The target is a DUF305 domain-containing protein from Aquabacterium sp.

Target sequence: MEHSQGAMHMGADMKPGHDHGSTVMGQAMHKGMQSMQEMKMSGDVDKDFAMMMKMHHQQALEMAKIEIDHGKSEQLKAMAKKMIKDQTKEIGQLDKWLKSNP

Starting antibody Fv, numbered sequentially along each chain: VH: EVQLVESGGGLIQPGGSLRLSCAASGLTDGVYYSSWVRQAPGKGLEWVSVIFEYGLTAYADSVKGRFTISRDNSKNTLYLQMNSLRAEDTAVYYCARSDFDSESWGQGTLVTVSS VL: DIQMTQSPSSLSASVGDRVTITCQASQDIDDDLNWYQQKPGKAPKLLIYDATDLQTGVPSRFSGSGSGTDFTFTISSLQPEDIATYYCQQDYLLSATFGQGTRLEIK

Computed backbone of the complex, before any changes:
Amino acid sequence: MEHSQGAMHMGADMKPGHDHGSTVMGQAMHKGMQSMQEMKMSGDVDKDFAMMMKMHHQQALEMAKIEIDHGKSEQLKAMAKKMIKDQTKEIGQLDKWLKSNP
Amino acid sequence: EVQLVESGGGLIQPGGSLRLSCAASGLTDGVYYSSWVRQAPGKGLEWVSVIFEYGLTAYADSVKGRFTISRDNSKNTLYLQMNSLRAEDTAVYYCARSDFDSESWGQGTLVTVSS
Amino acid sequence: DIQMTQSPSSLSASVGDRVTITCQASQDIDDDLNWYQQKPGKAPKLLIYDATDLQTGVPSRFSGSGSGTDFTFTISSLQPEDIATYYCQQDYLLSATFGQGTRLEIK
């Protein structure tokens, strides 16, 4: 049984069968899923879409950074860089919409 | 209506170090990335570095390994740590802050690298 | 780094003229191309982003077109206050690159 403490600080590269990047990716995904579960729905589908999509994109940016930092595939790293650029712009568009529609 | 003020420029000898600061004021909701851009006297603009959400950074090849961009969100301040300075680093350094539909620039701080 | 080749390096035109500046990228950058104006002693000012989108508050005489590798910036009717140096900038991925600039003067 792998400990969350070990994965948190020292054990990322020491987990059997998982490299450090994979362990960090799993932690990012778990955190992102928890955040989405805690999100309160407003009852307006447009507001809910904007908030959920913004959160999804923020999680994607974190995952893309992990691929760039720890990944071995130049193709996937290039895809991750493009995702960061594009989704950063989309977060801004979603934020602007949310501010205009409180 | 974000206002940016750079500081920390000055005269330094080659091989020296300087830390530039860029203090932001005003509402800054939705800041997506911040950058440094420089301009040597009488020359064109040269992008230097960017910092994105979650601390992802990129650098121009000419400064990679010598310069470090960072920010302190509690102070609304962007930094550029410049090490191993060279004569070709002499320039006015601008900070810029990019939101979705707006972009703010400071007025620049002069760095002169000379003996 | 992606290279940006801007033409011409300098340009003189009369008030009311149509002015065109071009920028060519060394690789496909989609529409991730910005146009900046810089007046002497001042910080740059963003005019156009994503090749064609006019920044808030920028007069409609400014426009941009193109995608991929070839981009054009146009001033439809030159005004005296348009004296400046103009730069294209790619921001396709995490990094950015400016063209060398076009100095625009009024005859």

The structures and all effects on binding described here are a computational model's best guesses, and none has been measured.

The first design makes the edit VH Asp99Tyr, in CDR-H3. Per the model, binding moves upward relative to the starting design. The starting antibody cannot be placed on the target with any confidence, so there are no old contacts to compare. The edit replaces a small, negatively charged side chain with a large, neutral aromatic one, but the tyrosine makes no consistent contact with the target in this design, and the contacts leave the gain unexplained. The edit is kept, and this design becomes the running best.

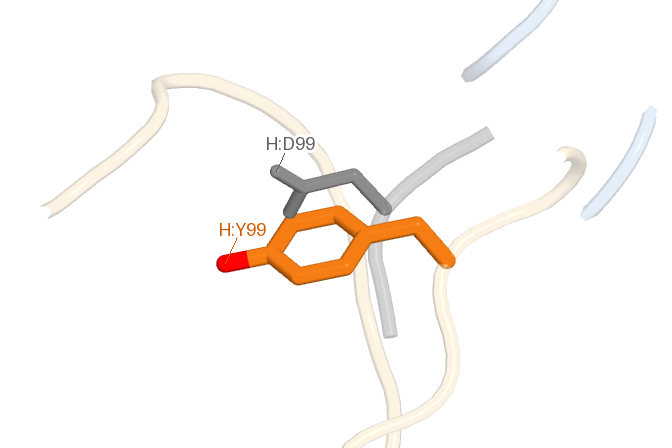
VH Asp99Tyr, with the old side chain in gray and the new one in orange; target residues are blue in these close-ups, though none is near enough to be drawn here. Throughout, dashed lines are the polar contacts of just the one model drawn; the discussion ignores those that don't recur across predictions.

The second design carries VL Asp91Ser, in CDR-L3. In this model, the edit appears to leave the binder worse at binding the target. The aspartate forms a salt bridge with target Lys85. Serine is shorter and uncharged, so it cannot keep that pairing, and the model no longer settles on a reliable placement for the antibody. This suggests that the salt bridge helps fix the binder's position. VL Asp91 stays.

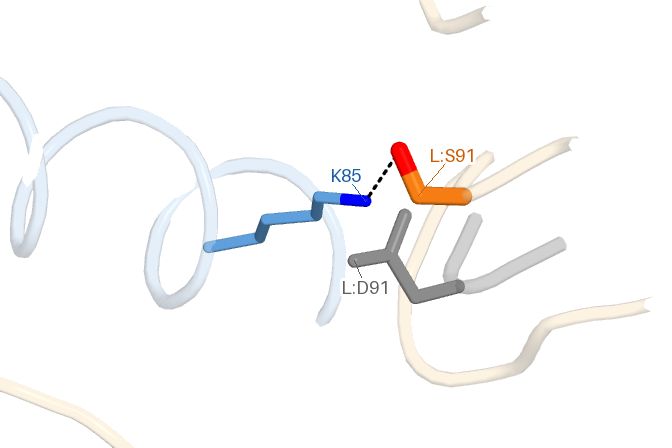
VL Asp91Ser, shown with target Lys85.

Next to the running best, the VL Leu93Asn variant is predicted to bind the target better. The leucine, also in CDR-L3, rests against target Lys81 and Lys82, while the asparagine touches only Lys81. A polar amide may be more at home than a hydrophobic side chain beside these charged residues. No new hydrogen bond appears, however, so the contacts alone do not account for the improvement. The edit is carried forward.

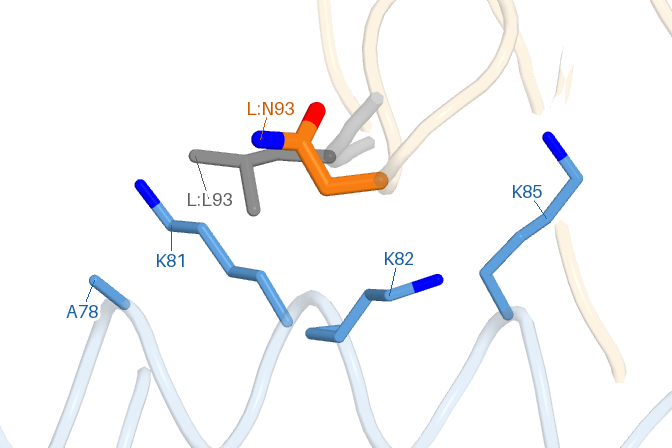
VL Leu93Asn, shown with target Ala78, Lys81, Lys82 and Lys85.

The VH Asp101Trp form of the binder is expected to grip the target less tightly. In the running best, this CDR-H3 aspartate makes a salt bridge with target Lys96. Tryptophan gives up the charge pairing and lies against target Gly92 and Lys96 instead. The added surface apparently does not make up for what is lost, and the bulky indole may be hard to accommodate in the loop. The edit is dropped.

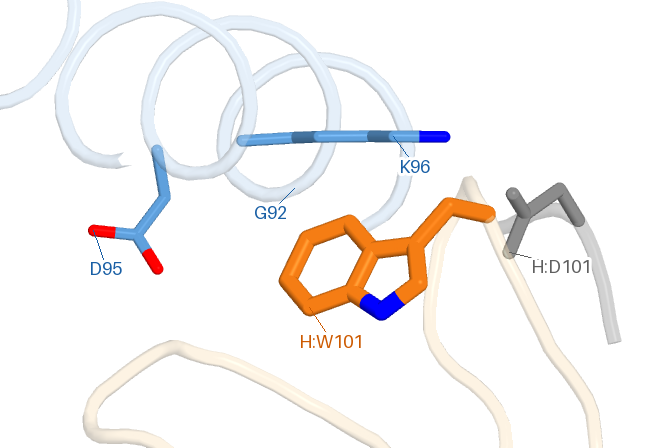
VH Asp101Trp, shown with target Gly92, Asp95 and Lys96.

Per the model, binding after VL Asp91Leu moves downward relative to the running best. The aspartate lies against target Lys85 and holds it through both a salt bridge and a backbone hydrogen bond. Leucine, similar in size but uncharged, keeps only the backbone bond.

The antibody also shifts on the target. VH Tyr32 comes to rest on target Lys85, Thr88 and Lys89, while VH Val31 leaves target Ile91, VH Phe52 leaves target Ile84 and VH Leu56 leaves target Lys65. Since a polar and a hydrophobic replacement both unsettle the pose, the negative charge is probably what matters here. VL Asp91 is retained.

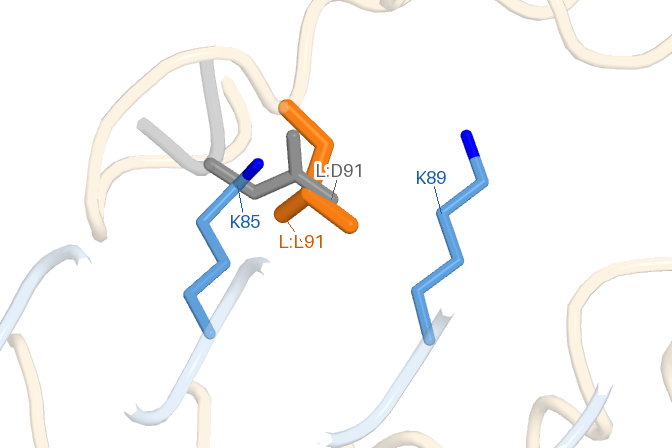
VL Asp91Leu, shown with target Lys85 and Lys89.

In this model, VL Asp32Tyr appears to leave the binder worse at binding the target. The CDR-L1 aspartate has mixed surroundings: it forms a salt bridge with target Lys82 but also sits near the like charge of target Asp86. Tyrosine removes that repulsion, touches both residues and hydrogen bonds to Asp86. Although this looks like a reasonable trade, the result suggests that the salt bridge is worth more, or that the ring fits the site poorly. The edit is not kept.

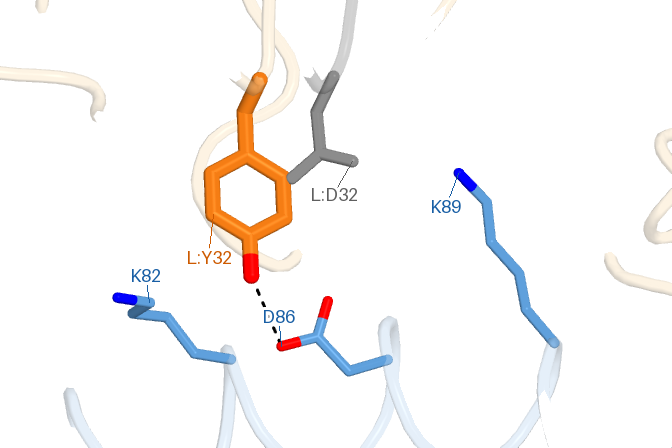
VL Asp32Tyr, shown with target Lys82, Asp86 and Lys89.

Next to the running best, the VH Asp101Pro variant binds the target better in the prediction. Proline loses the aspartate's salt bridge to target Lys96 and simply nestles against that lysine. Other contacts rearrange: VH Asp29 gains a backbone hydrogen bond to target Lys99, VH Tyr33 meets target Thr88, and VH Tyr54 meets target Glu62. Meanwhile VH Phe100 moves off target Gly92 and Lys96, and VL Asn93 moves off target Lys81.

Proline restricts the backbone, so it may hold CDR-H3 in a shape that seats the heavy chain well. Tryptophan loses the same salt bridge without offering that restraint, which could explain the opposite outcomes. This design becomes the running best.

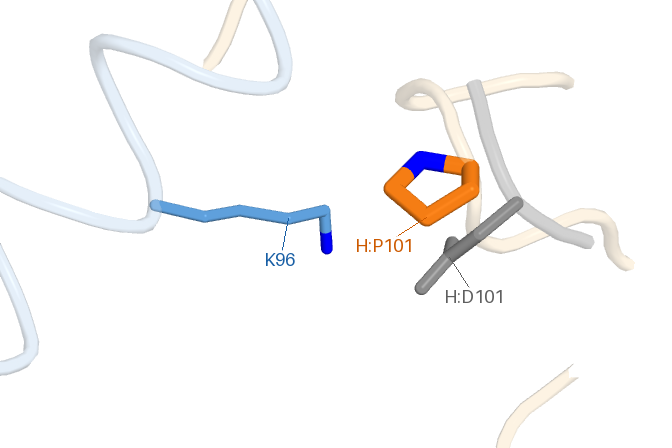
VH Asp101Pro, shown with target Lys96.

The VH Ser102Glu form of the binder is predicted to grip the target about as tightly as the running best. The CDR-H3 serine hydrogen bonds to target Lys96, whereas glutamate lies along the lysine and forms a salt bridge with it. A charge pair need not outperform a hydrogen bond, because stripping water from a carboxylate and ordering a longer side chain both carry a cost. Those costs may cancel the gain here. The serine stays.

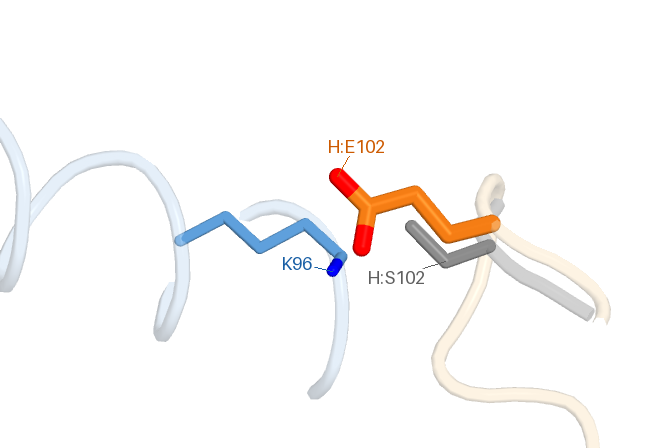
VH Ser102Glu, shown with target Lys96.

Per the model, VH Leu56Ile, in CDR-H2, moves binding upward relative to the running best. Leucine touches target Lys65, Ile68 and Ile84. Isoleucine keeps Lys65 and Ile84 but no longer reaches Ile68, and on the light chain VL Asn93 regains its contact with target Lys81. The new side chain adds no contact of its own, so the reason for the gain is unclear; leucine's shape may simply be a little awkward at this spot. The edit joins the running best.

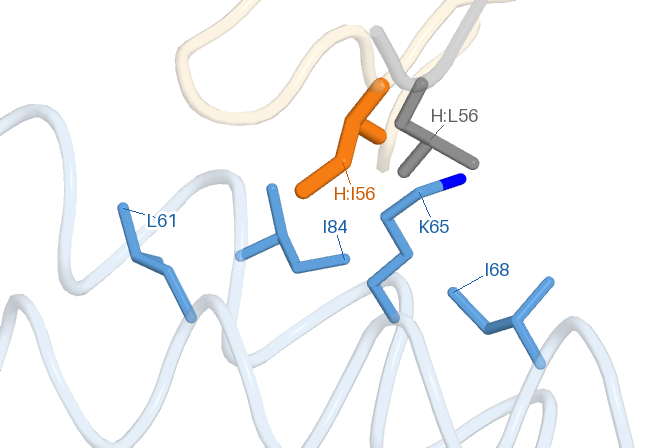
VH Leu56Ile, shown with target Leu61, Lys65, Ile68 and Ile84.

In this model, VH Tyr99Phe appears to make the antibody a poorer binder. Following the edits accepted since its introduction, the tyrosine is well engaged. It lies against target Gly92, Asp95 and Lys96, hydrogen bonds to Asp95, and makes a backbone hydrogen bond with Lys96. Phenylalanine lacks only the hydroxyl, yet it keeps no lasting contact with the target.

Elsewhere, VH Ser102 loses its hydrogen bond to target Lys96, VH Tyr54 loses its bond to the backbone of target Gln58, and VL Asp30 loses its salt bridge to target Lys82. In exchange, VH Val31 touches target Gln58 and VH Tyr54 touches target Lys65. The likely reading is that the hydroxyl pins the ring in place by bonding to Asp95, an acidic neighbor that would also disfavor the original aspartate. VH Tyr99 is retained.

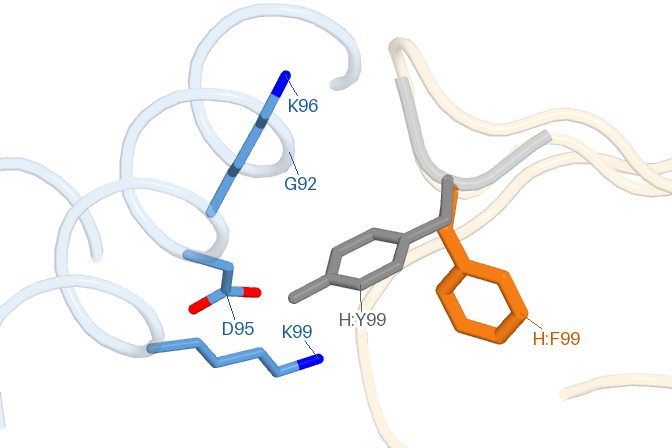
VH Tyr99Phe, shown with target Gly92, Asp95, Lys96 and Lys99.

Next to the running best, the VH Phe52Tyr variant is expected to bind the target about equally well. In this CDR-H2 position, either ring sits against target Ile84, Lys85 and Thr88. The added hydroxyl finds no hydrogen bond partner on the target and does not seem to get in the way. The running best keeps its phenylalanine.

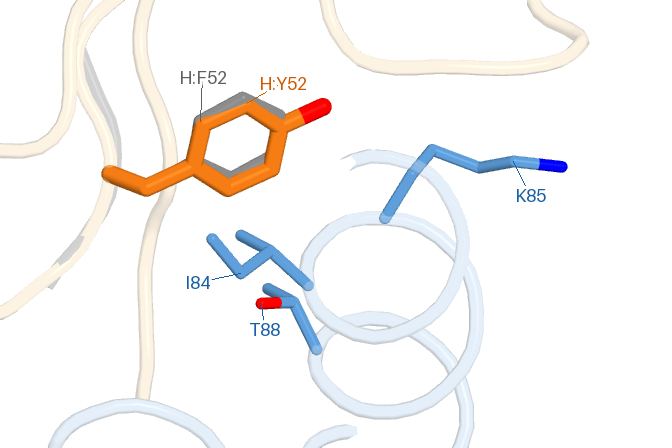
VH Phe52Tyr, shown with target Ile84, Lys85 and Thr88.

The VL Asp30Gly form of the binder grips the target about as tightly, according to the model. The CDR-L1 aspartate forms a salt bridge with target Lys82, and glycine, having no side chain, falls out of regular contact. This salt bridge appears dispensable, perhaps because VL Asp32 also pairs with the same lysine. With nothing gained, the edit is set aside.

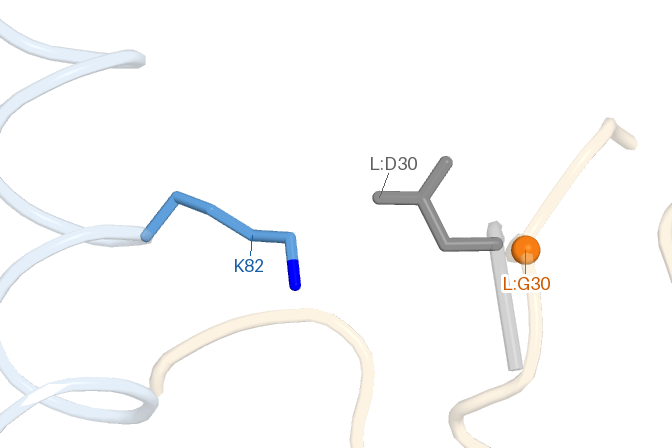
VL Asp30Gly, shown with target Lys82.

Per the model, binding after VH Ile56Ala moves neither clearly up nor clearly down. Isoleucine touches target Lys65 and Ile84, and the much smaller alanine reaches only Lys65. Nearby, VH Tyr54 picks up a contact with target Lys65 and loses its hydrogen bond to the backbone of target Gln58. Because alanine does about as well as isoleucine, which does better than leucine, hydrophobic bulk seems to count for little here. The earlier gain may have come mostly from removing the leucine. VH Ile56 stays.

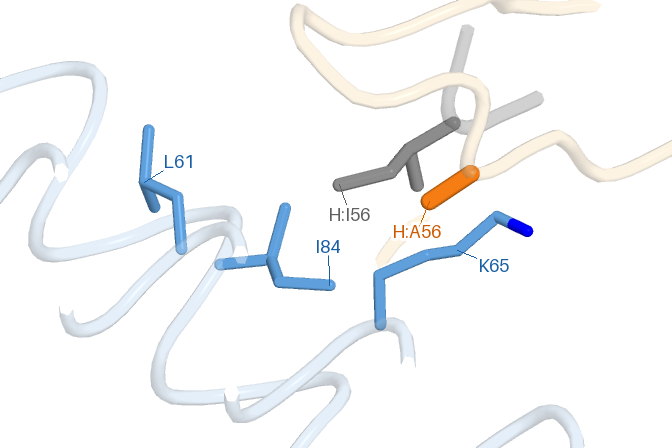
VH Ile56Ala, shown with target Leu61, Lys65 and Ile84.

In this model, VH Pro101Ser appears to weaken binding to the target. Proline rests on target Lys96, while serine makes no persistent contact. The neighboring VH Tyr99 loses both its packing and its backbone hydrogen bond with that lysine. VH Tyr33 also leaves target Thr88 and VH Phe100 returns to target Gly92, undoing part of the rearrangement that came with the proline. Being small and uncharged is evidently not enough, which supports the idea that proline helps by shaping the loop. The proline is retained.

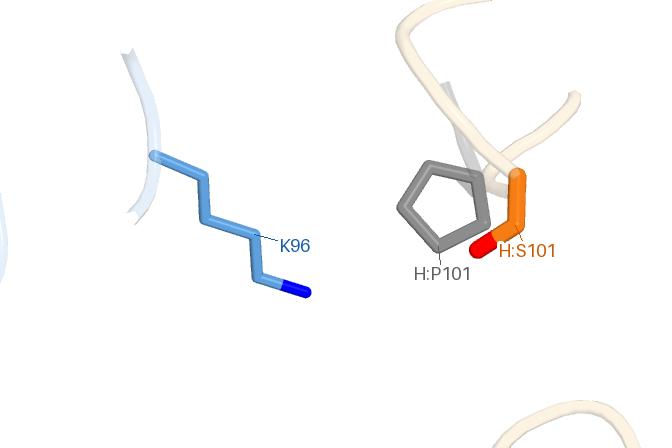
VH Pro101Ser, shown with target Lys96.

Next to the running best, the VH Asp29Gln variant is predicted to bind about equally well. With either residue, this CDR-H1 position makes a backbone hydrogen bond to target Lys99. A bond made through the main chain need not depend on the side chain, which probably explains why the loss of charge goes unnoticed. The edit is not carried forward.

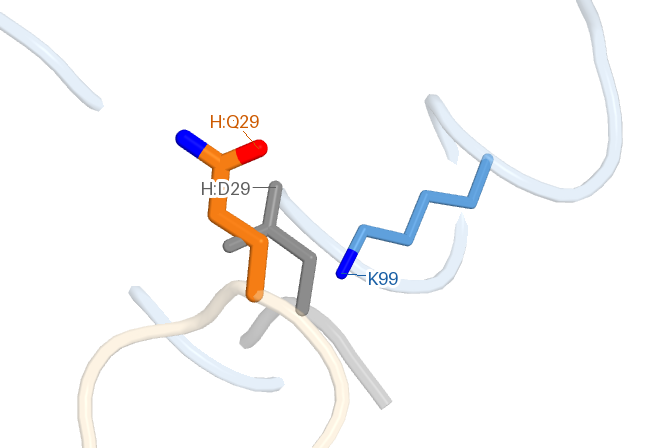
VH Asp29Gln, shown with target Lys99.

The VH Phe100Asp form of the binder is predicted to grip the target far less tightly. The CDR-H3 phenylalanine lies against target Lys89 and Gln93. Aspartate still touches Lys89, hydrogen bonds to Gln93 and adds a backbone hydrogen bond with target Lys96, but it forms no salt bridge with either lysine. VH Tyr33 moves from target Thr88 to Lys85, and VL Asp30 parts from target Lys82.

The new polar bonds seem a poor substitute for a broad ring covering the nonpolar stems of the lysine and glutamine. An uncompensated charge in the interface may add to the penalty, so nearby lysines alone are no reason to choose an acid. VH Phe100 stays.

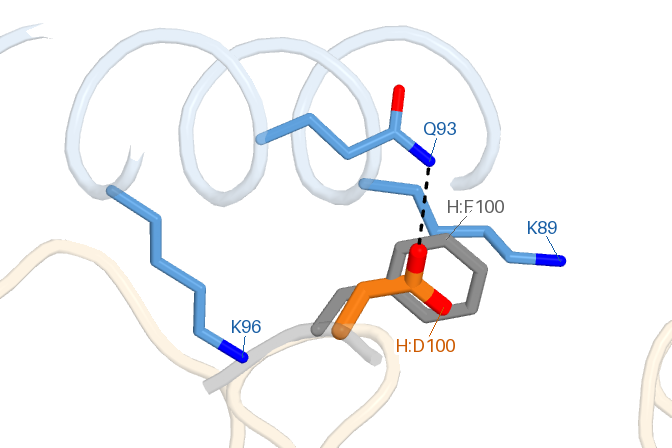
VH Phe100Asp, shown with target Lys89, Gln93 and Lys96.

Per the model, VL Asp50Glu leaves binding roughly where it is in the running best. The CDR-L2 aspartate forms a salt bridge with target Lys89, whereas the longer glutamate only grazes it. The salt bridge between VL Asp30 and target Lys82 disappears as well. Neither pairing seems essential, possibly because VL Asp91 and VL Asp32 serve the same lysines in the running best. The edit is set aside.

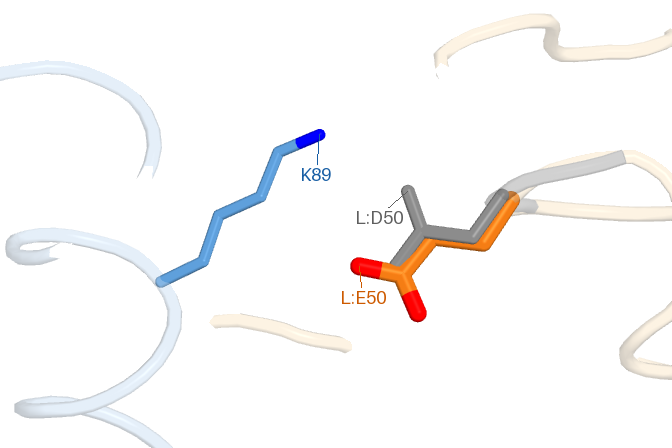
VL Asp50Glu, shown with target Lys89.

In this model, VH Phe52Ile appears to leave the binder worse at binding the target. The phenylalanine ring spans target Ile84, Lys85 and Thr88, while isoleucine just brushes Ile84 and Thr88. VH Tyr33 gains a contact with target Lys85 and VH Tyr54 with target Gln58, but VH Glu53 leaves target Leu61. As tyrosine is tolerated and isoleucine is not, the site probably needs the reach and flat face of an aromatic ring as well as hydrophobicity. The edit is dropped.

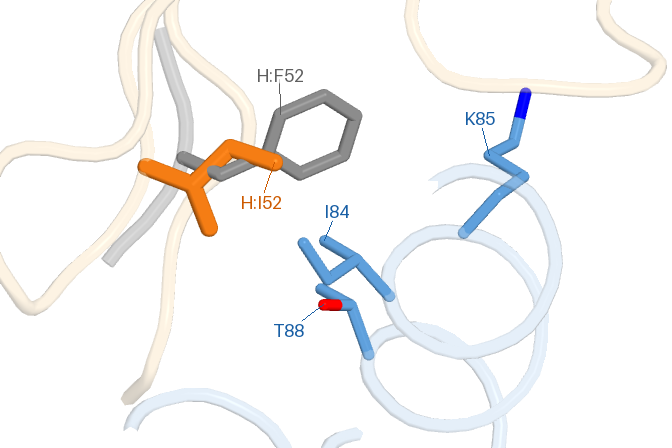
VH Phe52Ile, shown with target Ile84, Lys85 and Thr88.

The best design overall combines VH Leu56Ile, VH Asp99Tyr, VH Asp101Pro and VL Leu93Asn. It is predicted to bind far better than the starting design, and the model has moderate confidence in its interface.

Final sequence: VH: EVQLVESGGGLIQPGGSLRLSCAASGLTDGVYYSSWVRQAPGKGLEWVSVIFEYGITAYADSVKGRFTISRDNSKNTLYLQMNSLRAEDTAVYYCARSYFPSESWGQGTLVTVSS VL: DIQMTQSPSSLSASVGDRVTITCQASQDIDDDLNWYQQKPGKAPKLLIYDATDLQTGVPSRFSGSGSGTDFTFTISSLQPEDIATYYCQQDYNLSATFGQGTRLEIK

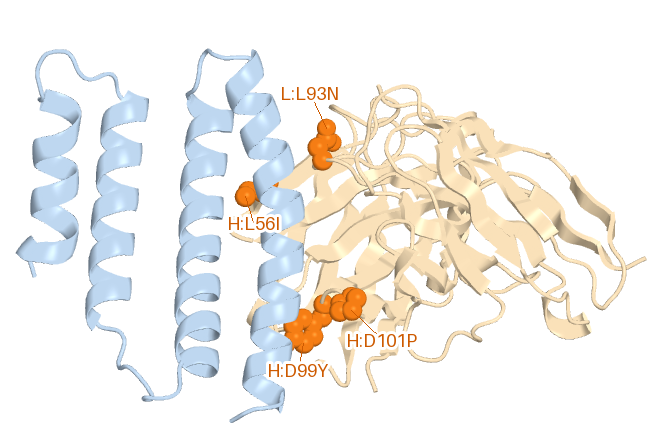
The whole final complex, with the target in pale blue, the binder in pale orange and the side chains that differ from the start as orange spheres.

The predictions favor a binder that meets this helical, lysine-rich surface with aromatic rings from the heavy chain and well-placed acids from the light chain. In CDR-H3, that means tyrosine at VH 99, able to hydrogen bond to target Asp95; phenylalanine at VH 100, over target Lys89 and Gln93; and proline at VH 101, beside target Lys96. In CDR-H2, it means phenylalanine or tyrosine at VH 52, across target Ile84, Lys85 and Thr88. On the light chain, the model prefers aspartate at VL 91, facing target Lys85 and Lys89, aspartate at VL 32, facing target Lys82, and asparagine over leucine at VL 93.

There is more freedom at VH 29, VH 102, VL 30 and VL 50, where the single edits tried make little predicted difference, and at VH 56, where isoleucine or alanine serves in place of the less favored leucine. The model disfavors removing the charge at VL 91 or VL 32, the hydroxyl at VH 99 or the ring at VH 52, and putting tryptophan or serine at VH 101. Above all, it disfavors trading the ring at VH 100 for aspartate, even though that adds hydrogen bonds.